The starting design is a helical minibinder of 94 residues, modelled against an LPS-binding protein from horseshoe crabs (Limulidae).

Target sequence: MGIFKVWFTIILVHLVHVTGEDNCTCVTDRSLEGKLMKHPSTPAVYQILDGCRRLVPNPPTYNNIYKNWECIQSNILEKLLCKCDSLSNGAELIKGSGDTVYLLSNGVKRPIADPETFNGFCFDWNKIKTYSDIVINSLSTGPIIIIK

Starting binder: GPGFSEAELERIIAEAQEGLRESARARSPEEREREDREIAREAAREFKRLLRRLRREQGASDAELDRALERIMRAVRANFPPEFRHELIRALLH

Computed backbone of the complex, before any changes:
């Protein structure tokens, strides 16, 4: 009967491995790109970026880049979106001499595709900081930010 | 306190399952995908109606709505394959 116990152990380990539930908890949804969401009963605010919810880490960071606090949609369902890396503390809107505005976060500048995307993210045109092209060009470029 | 019956939940699940059985006889993969999305949208509308009724008619708190959502999601995980669950969750978010 030892052989049967070993066999059942192997089968059980295999079944647990096969039935691991890493696929049942969240979705990504690019159609929600740009929205700002929070659960009504918690203080955490999330930016939907790359189809997932990214924590805006604190009010100073929020106030550094967004128009106002009315942009936030309360939604108990926000937890169904997959969570991605937070925006970095002190994220900001930046540009050089050209027309392109970037979101600087997590050490990477991400170009914002157009004014419709900028406005759709509720970014504030009055909060863009201008730097020399030397500074702008020294930053790693990340994926474009676009609503669509 | 605020809640919906297990029978209401089971009815929504059963209707979606019946729809999926009928969709499985679809003539092409594209038609099946389209039909499954519509089934997901309908189920999502019914689940959202339950949650809105708890708020409007029974005065549910945010915590009570969270528990109701967890009941819904537990039933969804138990009764539907992953692809449909993802479509249903997307429909709930819209």
């Amino acid at each position: 009967m030892g052989i049967f116990k070993v066999w059942f152990t192997i089968i059980l380990v295999h079944l647990v491995h096969v039935t691991g539930e890493d696929n049942c908890t969240c979705v990504t949804d690019r159609s929600l790109e740009g929205k700002l969401m929070k659960h009504p009963s918690t203080p955490a605010v999330y930016q939907i970026l790359d189809g997932c919810r990214r924590l805006v880490p604190n009010p100073p960071t929020y106030n550094n880049i967004y128009k106002n606090w009315e942009c936030i949609q309360s939604n108990i369902l926000e937890k169904l979106l997959c969570k991605c890396d937070s925006l970095s503390n002190g994220a900001e809107l930046i540009k050089g001499s050209g027309d392109t505005v970037y979101l600087l976060s997590n050490g990477v500048k991400r170009p914002i595709a157009d004014p419709e995307t900028f406005n759709g993210f509720c970014f504030d045109w009055n909060k863009i900081k201008t730097y020399s092209d030397i500074v702008i060009n020294s930053l790693s470029t990340g994926p474009i930010i676009i609503i669509k | 306190g605020p809640g919906f019956s297990e029978a209401e939940l089971e009815r929504i699940i059963a209707e979606a399952q019946e729809g999926l059985r009928e969709s499985a006889r679809a003539r092409s993969p594209e038609e099946r995908e389209r039909e499954d999305r519509e089934i997901a949208r309908e189920a999502a509308r019914e689940f959202k109606r339950l949650l809105r009724r708890l708020r409007r008619e029974q005065g549910a708190s945010d915590a009570e709505l969270d528990r109701a959502l967890e009941r819904i999601m537990r039933a969804v995980r138990a009764n539907f394959p992953p692809e449909f669950r993802h479509e249903l969750i997307r429909a709930l978010l819209h």

The binder's third helix lies against the target's loop at H39 to S41 and its helical residues I76, L77, K79 and L80. The fourth helix and the tail share L77 and L80 and extend to the target's stretch from V27 to L32. All structures and outcomes here come from computation, and none has been measured. Each round alters the parent sequence, meaning the best design so far, and only improvements are carried forward.

Problem 1. Binder D62 rests against target H39, P40 and S41, and binder L65 against target I76. Would the D62V, L65F variant be predicted to bind more weakly than the parent sequence, or more strongly?

Solution. More weakly, most likely. The variant cannot be placed reliably on the target, so there are no contacts to show which change is responsible.

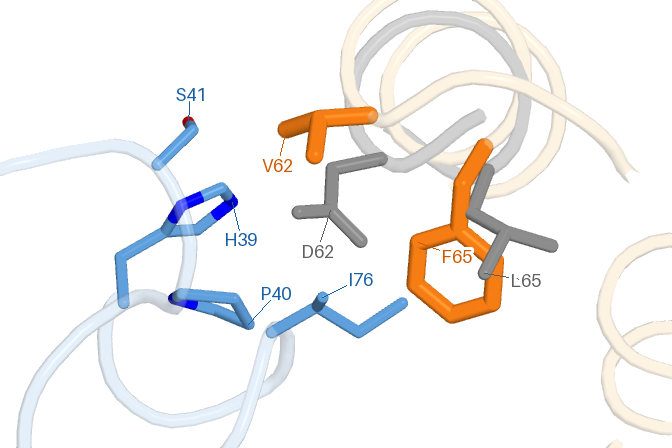
D62V and L65F laid onto the parent's pose near target H39, P40, S41 and I76, with old side chains gray, new ones orange and target residues blue. Only one of the repeated predictions is pictured each time, with dashes for its possible hydrogen bonds; the discussion ignores those that don't recur across predictions.

Problem 2. Binder R77, in helix 3, grazes target C24. How does R77D alter the predicted interaction?

Solution. It leaves the interaction essentially unaltered. D77 forms a hydrogen bond to target T25, which may be worth little more than the bonds to water it replaces.

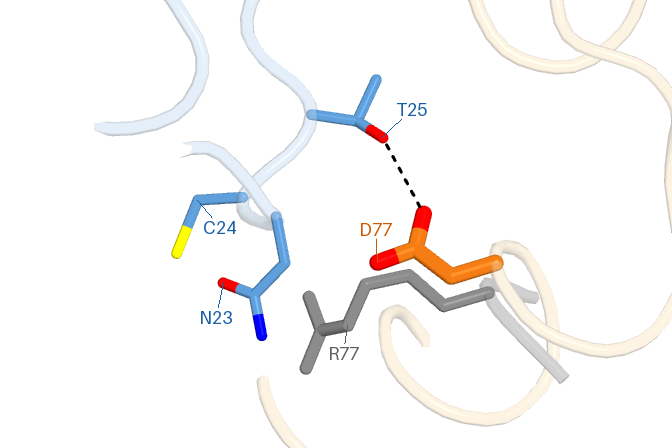
R77D beside target N23, C24 and T25.

Problem 3. Binder L69 leans on target L77 and K79, and binder L92 on target L80. Do L69V and L92H render the binder less effective in the prediction?

Solution. Yes, far less effective, and no dependable pose emerges. A shorter valine and a more polar histidine plausibly cover the target's leucines poorly, though their effects cannot be separated.

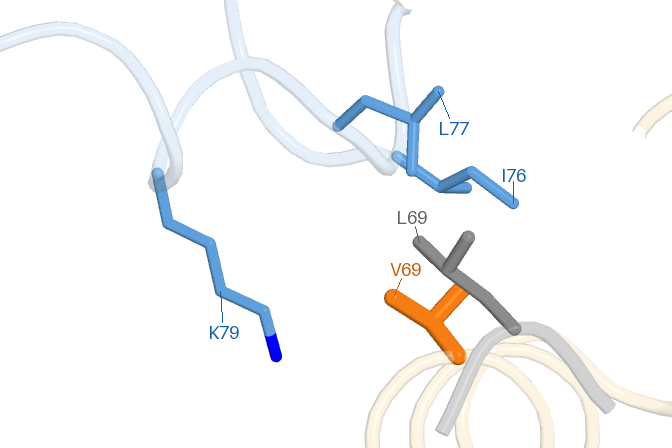
L69V beside target I76, L77 and K79.

Problem 4. Binder D62 meets target H39, P40 and S41, while binder L65 meets target I76. Which direction does the predicted affinity move with D62E and L65H?

Solution. Steeply downward. The binder's placement becomes uncertain. Histidine may be a poor partner for the nonpolar I76, or the longer glutamate may fit badly against the loop.

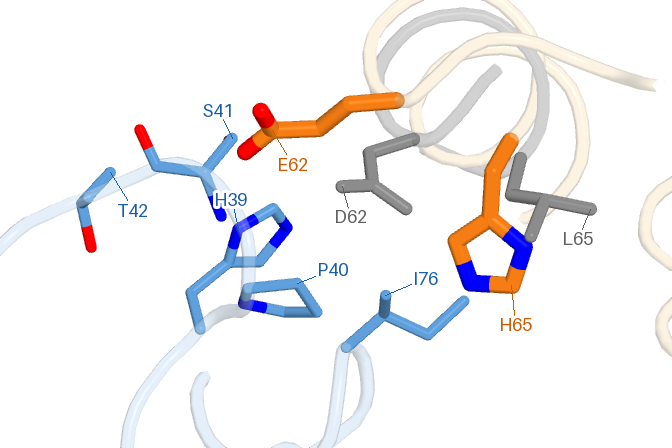
D62E and L65H laid onto the parent's pose near target H39, P40, S41 and I76.

Problem 5. Binder D66 lies against target H39, hydrogen-bonds to it and forms a salt bridge with target K79. Binder L69 touches target L77 and K79. Do D66F and L69T make the modelled association less stable?

Solution. Yes, much less stable, with no trustworthy pose. Phenylalanine cannot supply aspartate's polar bonds, and threonine offers less nonpolar surface than leucine, so either could contribute.

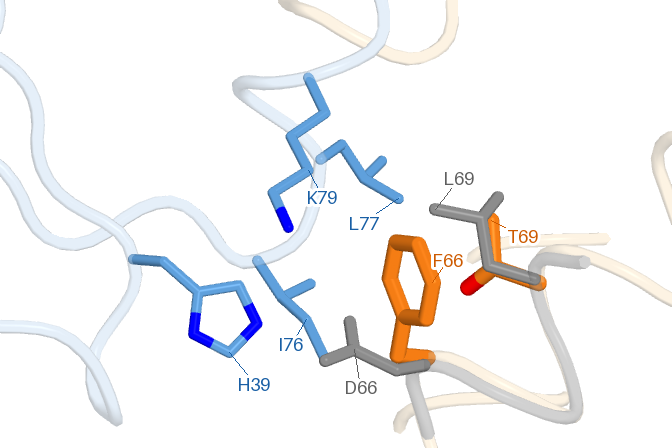
D66F and L69T with target H39, I76, L77 and K79.

Problem 6. Binder L69 sits on target L77 and K79, and binder R77 skims target C24. Would the L69M, R77A variant be expected to bind more weakly or more strongly?

Solution. Probably neither; it is roughly equal to the parent sequence. M69 keeps both partners, A77 has no lasting contact, and binder D66 loses its salt bridge to target K79. Methionine seems a workable substitute for leucine, being similarly large and hydrophobic.

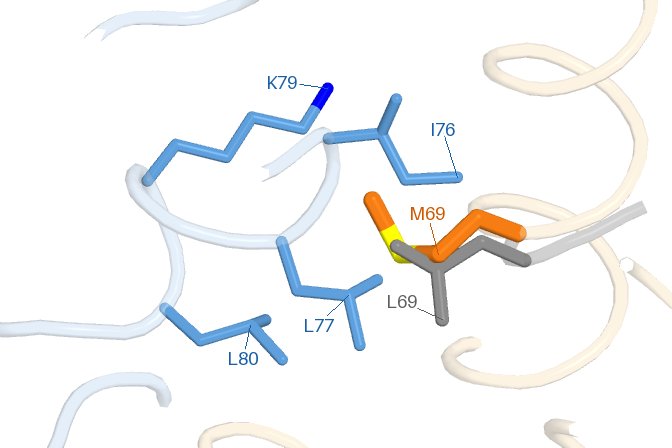
L69M among target I76, L77, K79 and L80.

Problem 7. Binder D62 lies against target H39, P40 and S41. How does D62V alone alter the computed interaction?

Solution. It stays about the same. V62 only brushes those residues and target I76, while binder L65, D66 and L92 lose their packing against target I76, H39 and L80, respectively. Since valine is tolerated, the decline in round 1 probably comes from L65F, alone or in combination with it.

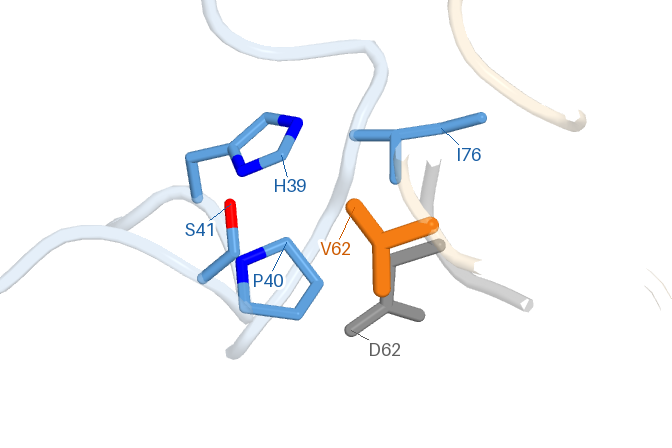
D62V with target H39, P40, S41 and I76.

Problem 8. Binder E70, in helix 3, forms a salt bridge with target K79. Does E70D render the binder less effective?

Solution. No, it is predicted to be more effective, and E70D enters the parent sequence. D70 keeps the salt bridge. Binder L69 takes over from L65 against target I76, while binder R90 loses its hydrogen bond to the backbone of target T28 and binder H94 its packing against target L32. The shorter acid may hold the lysine with less flexibility and let helix 3 settle more favorably.

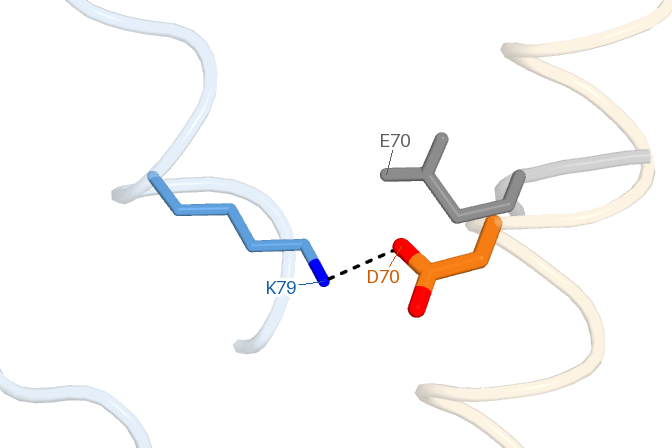
E70D beside target K79.

Problem 9. In helix 4, binder L92 touches target L80, and binder L93 nestles among target L32, L77 and L81. Do L92M and L93A make the predicted association less stable?

Solution. Yes, it becomes less stable. M92 only skims target L77 and L80, A93 touches target L80, and binder K48 picks up target L77. The likeliest cause is that alanine cannot fill the space among the leucines, although neither change is tried alone.

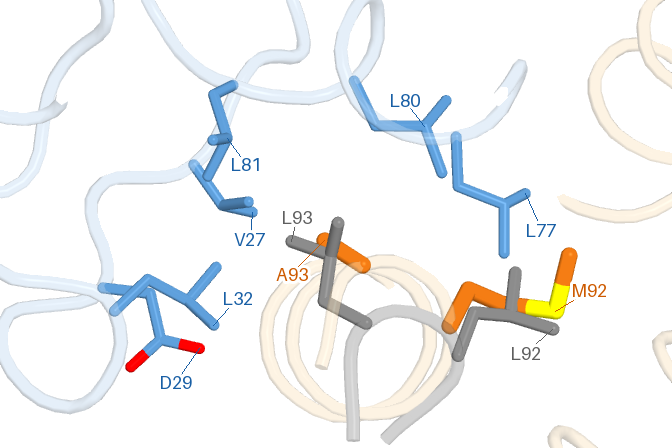
L92M and L93A with target L32, L77, L80 and L81.

Problem 10. Binder D70 pairs with the positive charge of target K79. Which direction does the computed affinity move with D70S?

Solution. Downward. S70 hardly reaches the lysine, and binder L69 loses target I76. Serine is short but neutral, which suggests that a compact residue here also needs the negative charge.

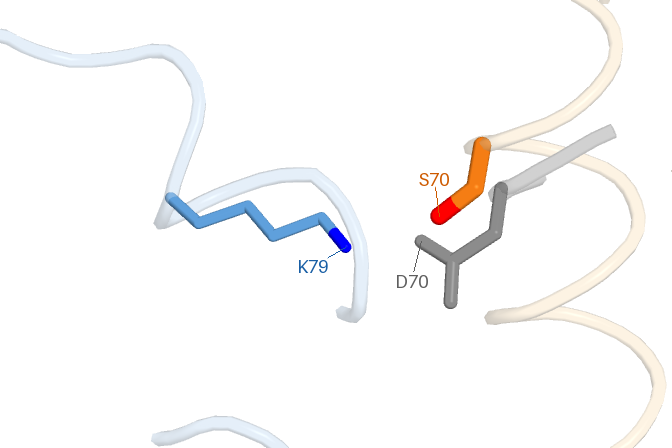
D70S beside target K79.

Problem 11. Binder L69 covers target I76, L77 and K79, and binder I89 covers target V27 and L80. Would the L69T, I89L variant be predicted to bind more weakly or more strongly?

Solution. More weakly, most likely. T69 retains only L77. L89 keeps both partners and adds target C26, while binder L93 gains target L80 and binder H94 regains target L32. The reduced coverage at position 69 may outweigh these additions, in keeping with the other variants that put valine or threonine there.

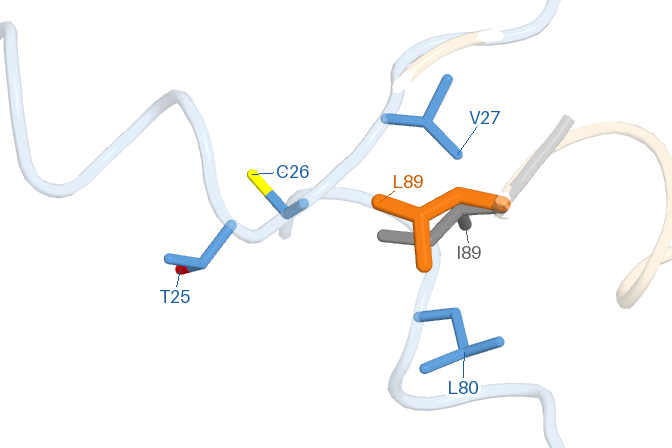
I89L with target T25, C26, V27 and L80.

Problem 12. Binder R85, in helix 4, makes glancing contact with target C24. How does R85Q alter the modelled interaction?

Solution. It makes no appreciable difference, so the change is left out. Q85 hydrogen-bonds to target T25 and rests against it, and binder H86 also reaches T25. As in round 2, a new bond to this threonine appears insufficient by itself.

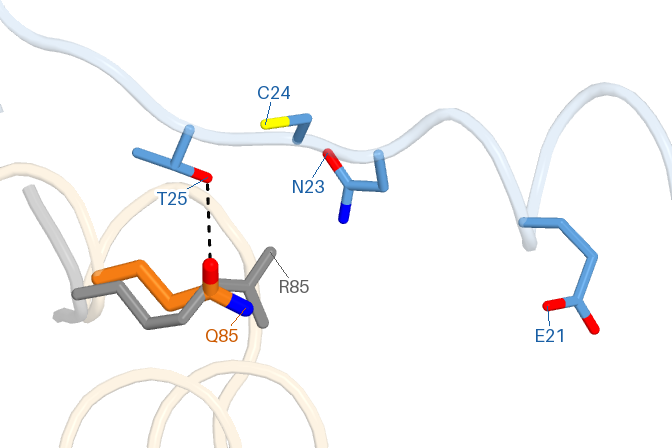
R85Q near target E21, N23, C24 and T25.

Problem 13. Binder H86 hydrogen-bonds to the backbone of target C24 and lies on target V27. The binder's terminal H94 hydrogen-bonds to target D29 and S31. Do H86R and H94N render the binder less effective?

Solution. No, it is predicted to be more effective, and both changes join the parent sequence. R86 stays on V27 without the backbone bond, and N94 keeps both hydrogen bonds. The compact amide may suit this polar site, but the contacts neither explain the gain nor assign it to one change.

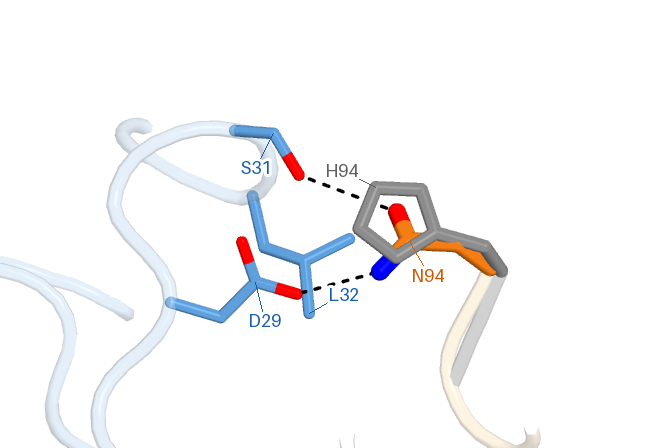
H94N with target D29, S31 and L32.

Problem 14. Binder R21, in helix 1, has no persistent target contact, and binder R85 now hydrogen-bonds to target T25. Which direction does the predicted affinity move with R21E and R85Q?

Solution. Upward, and both changes are carried forward. E21 remains off the interface, while Q85 keeps the bond to T25 and adds packing against it. R85Q alone is neutral in round 12, so the gain may reflect R21E, perhaps through overall charge, or the new neighbor R86 in the binder.

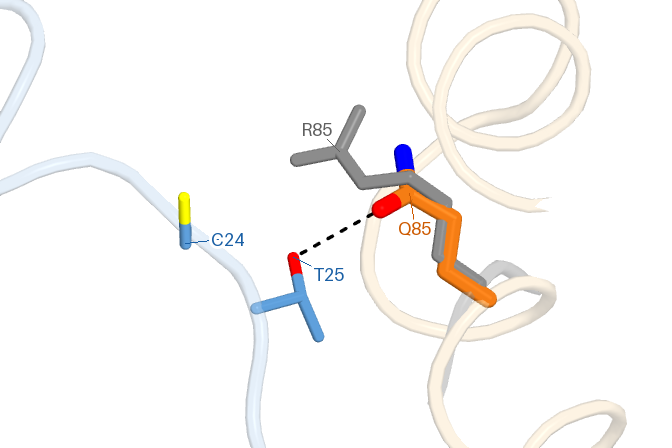
R85Q beside target C24 and T25.

Problem 15. Binder E6, in helix 1, makes no regular contact, while binder I89 sits against target T25, V27 and L80. Do E6R and I89M make the computed association less stable?

Solution. No, stability is about the same. R6 stays clear of the target, and M89 adds target C26 to the existing partners. Binder L92 gains target L80 as binder R86 loses target V27. Position 89 appears to accept another large hydrophobic residue.

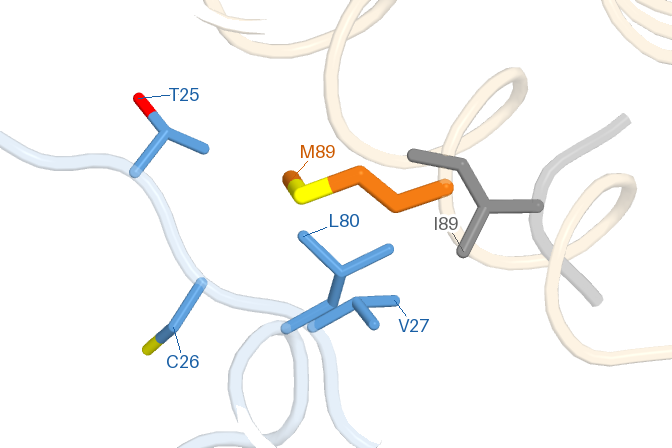
I89M with target T25, C26, V27 and L80.

Problem 16. In helix 3, binder M73 presses on target L80, and binder R77 grazes target C24. Would the M73D, R77M variant be expected to bind more weakly or more strongly?

Solution. Much more weakly, most likely. D73 scarcely meets L80, and M77 only brushes target N23, C24 and T25. Placing a charge beside a leucine is the probable cost, since other replacements at binder position 77 are tolerated, but M73D is not isolated.

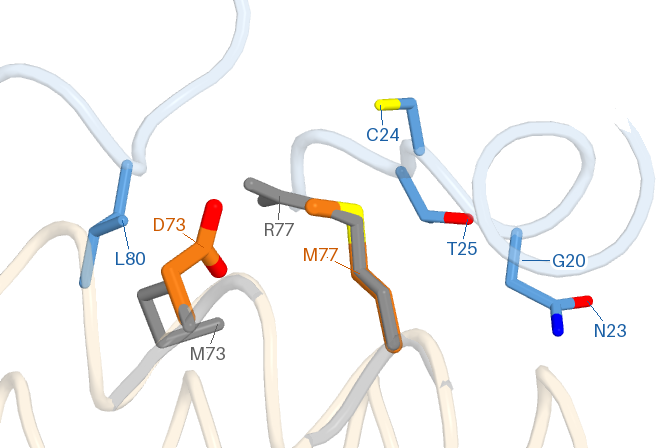
M73D and R77M, with the old binder laid onto the new pose, near target N23, C24, T25 and L80.

Problem 17. Binder D62 touches target P40, and binder N94 hydrogen-bonds to target D29 and S31. How do D62E and N94F alter the predicted interaction?

Solution. It is greatly diminished. E62 still touches P40, but F94 makes only faint contact with D29 and S31. Losing those hydrogen bonds is a plausible cause, though D62E also features in the large decline of round 4 and may contribute.

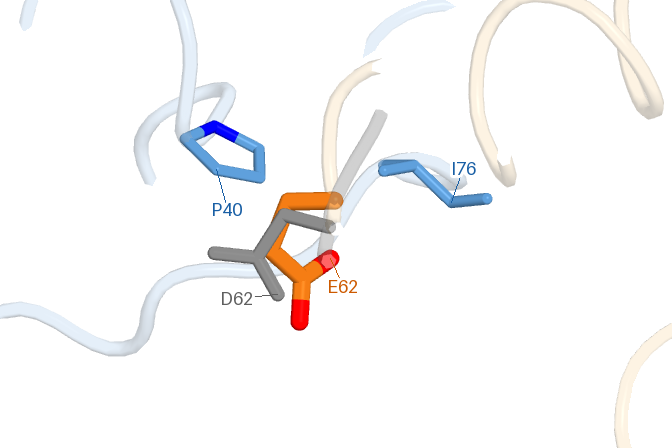
D62E with target P40 and I76.

Problem 18. Binder E87, in helix 4, has no sustained contact with the target. Does E87L render the binder less effective?

Solution. No; it is predicted to be about equally effective. L87 does not engage the target either, so its hydrophobic surface presumably goes unused.

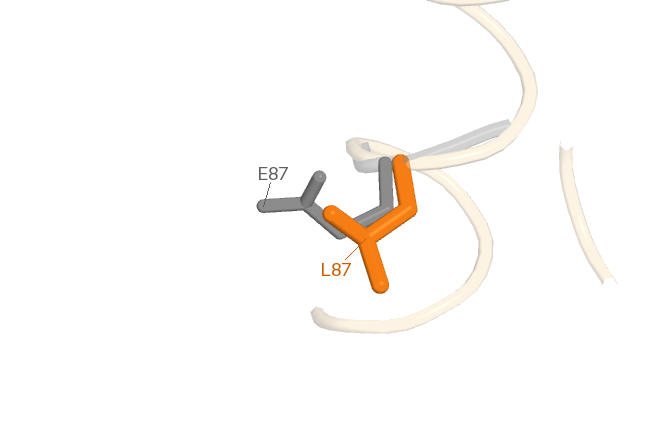
E87L, with no target residue near enough to be drawn.

The best design overall is the parent sequence left by round 14, which carries R21E, E70D, R85Q, H86R and H94N. It is predicted to bind far better than the start, and its interface is modelled with confidence.

Final binder: GPGFSEAELERIIAEAQEGLEESARARSPEEREREDREIAREAAREFKRLLRRLRREQGASDAELDRALDRIMRAVRANFPPEFQRELIRALLN

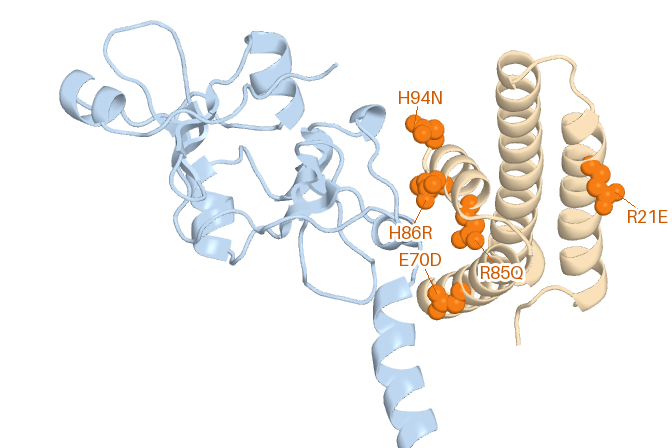
The final complex, with the target pale blue, the binder pale orange and side chains that differ from the start as orange spheres.

Against this target, the predictions favor a center of large hydrophobic side chains. Binder L69 covers target I76 and L77, binder M73 covers target L80, binder I89 spans target T25, V27 and L80, and binder L93 sits among target L32, L77 and L81. Methionine appears acceptable at positions 69 and 89.

Around that center, they favor matched polar groups. Binder D66 engages target H39 and K79, and at binder position 70 aspartate serves K79 better than glutamate or serine. At the tail, binder N94 supplies hydrogen bonds to target D29 and S31. Binder Q85, R86 and R90 line target T25 and V27, although extra contacts along this edge do not reliably help.

The predictions disfavor variants with small residues at binder positions 69 or 93, a charge at 73, phenylalanine at 66 or 94, a ring at 65, histidine at 92 or glutamate at 62. Each of these warnings comes from paired changes, so the shared pattern is the safer guide: keep the target's leucines covered with ample nonpolar side chains, and give its K79, D29 and S31 compact polar partners.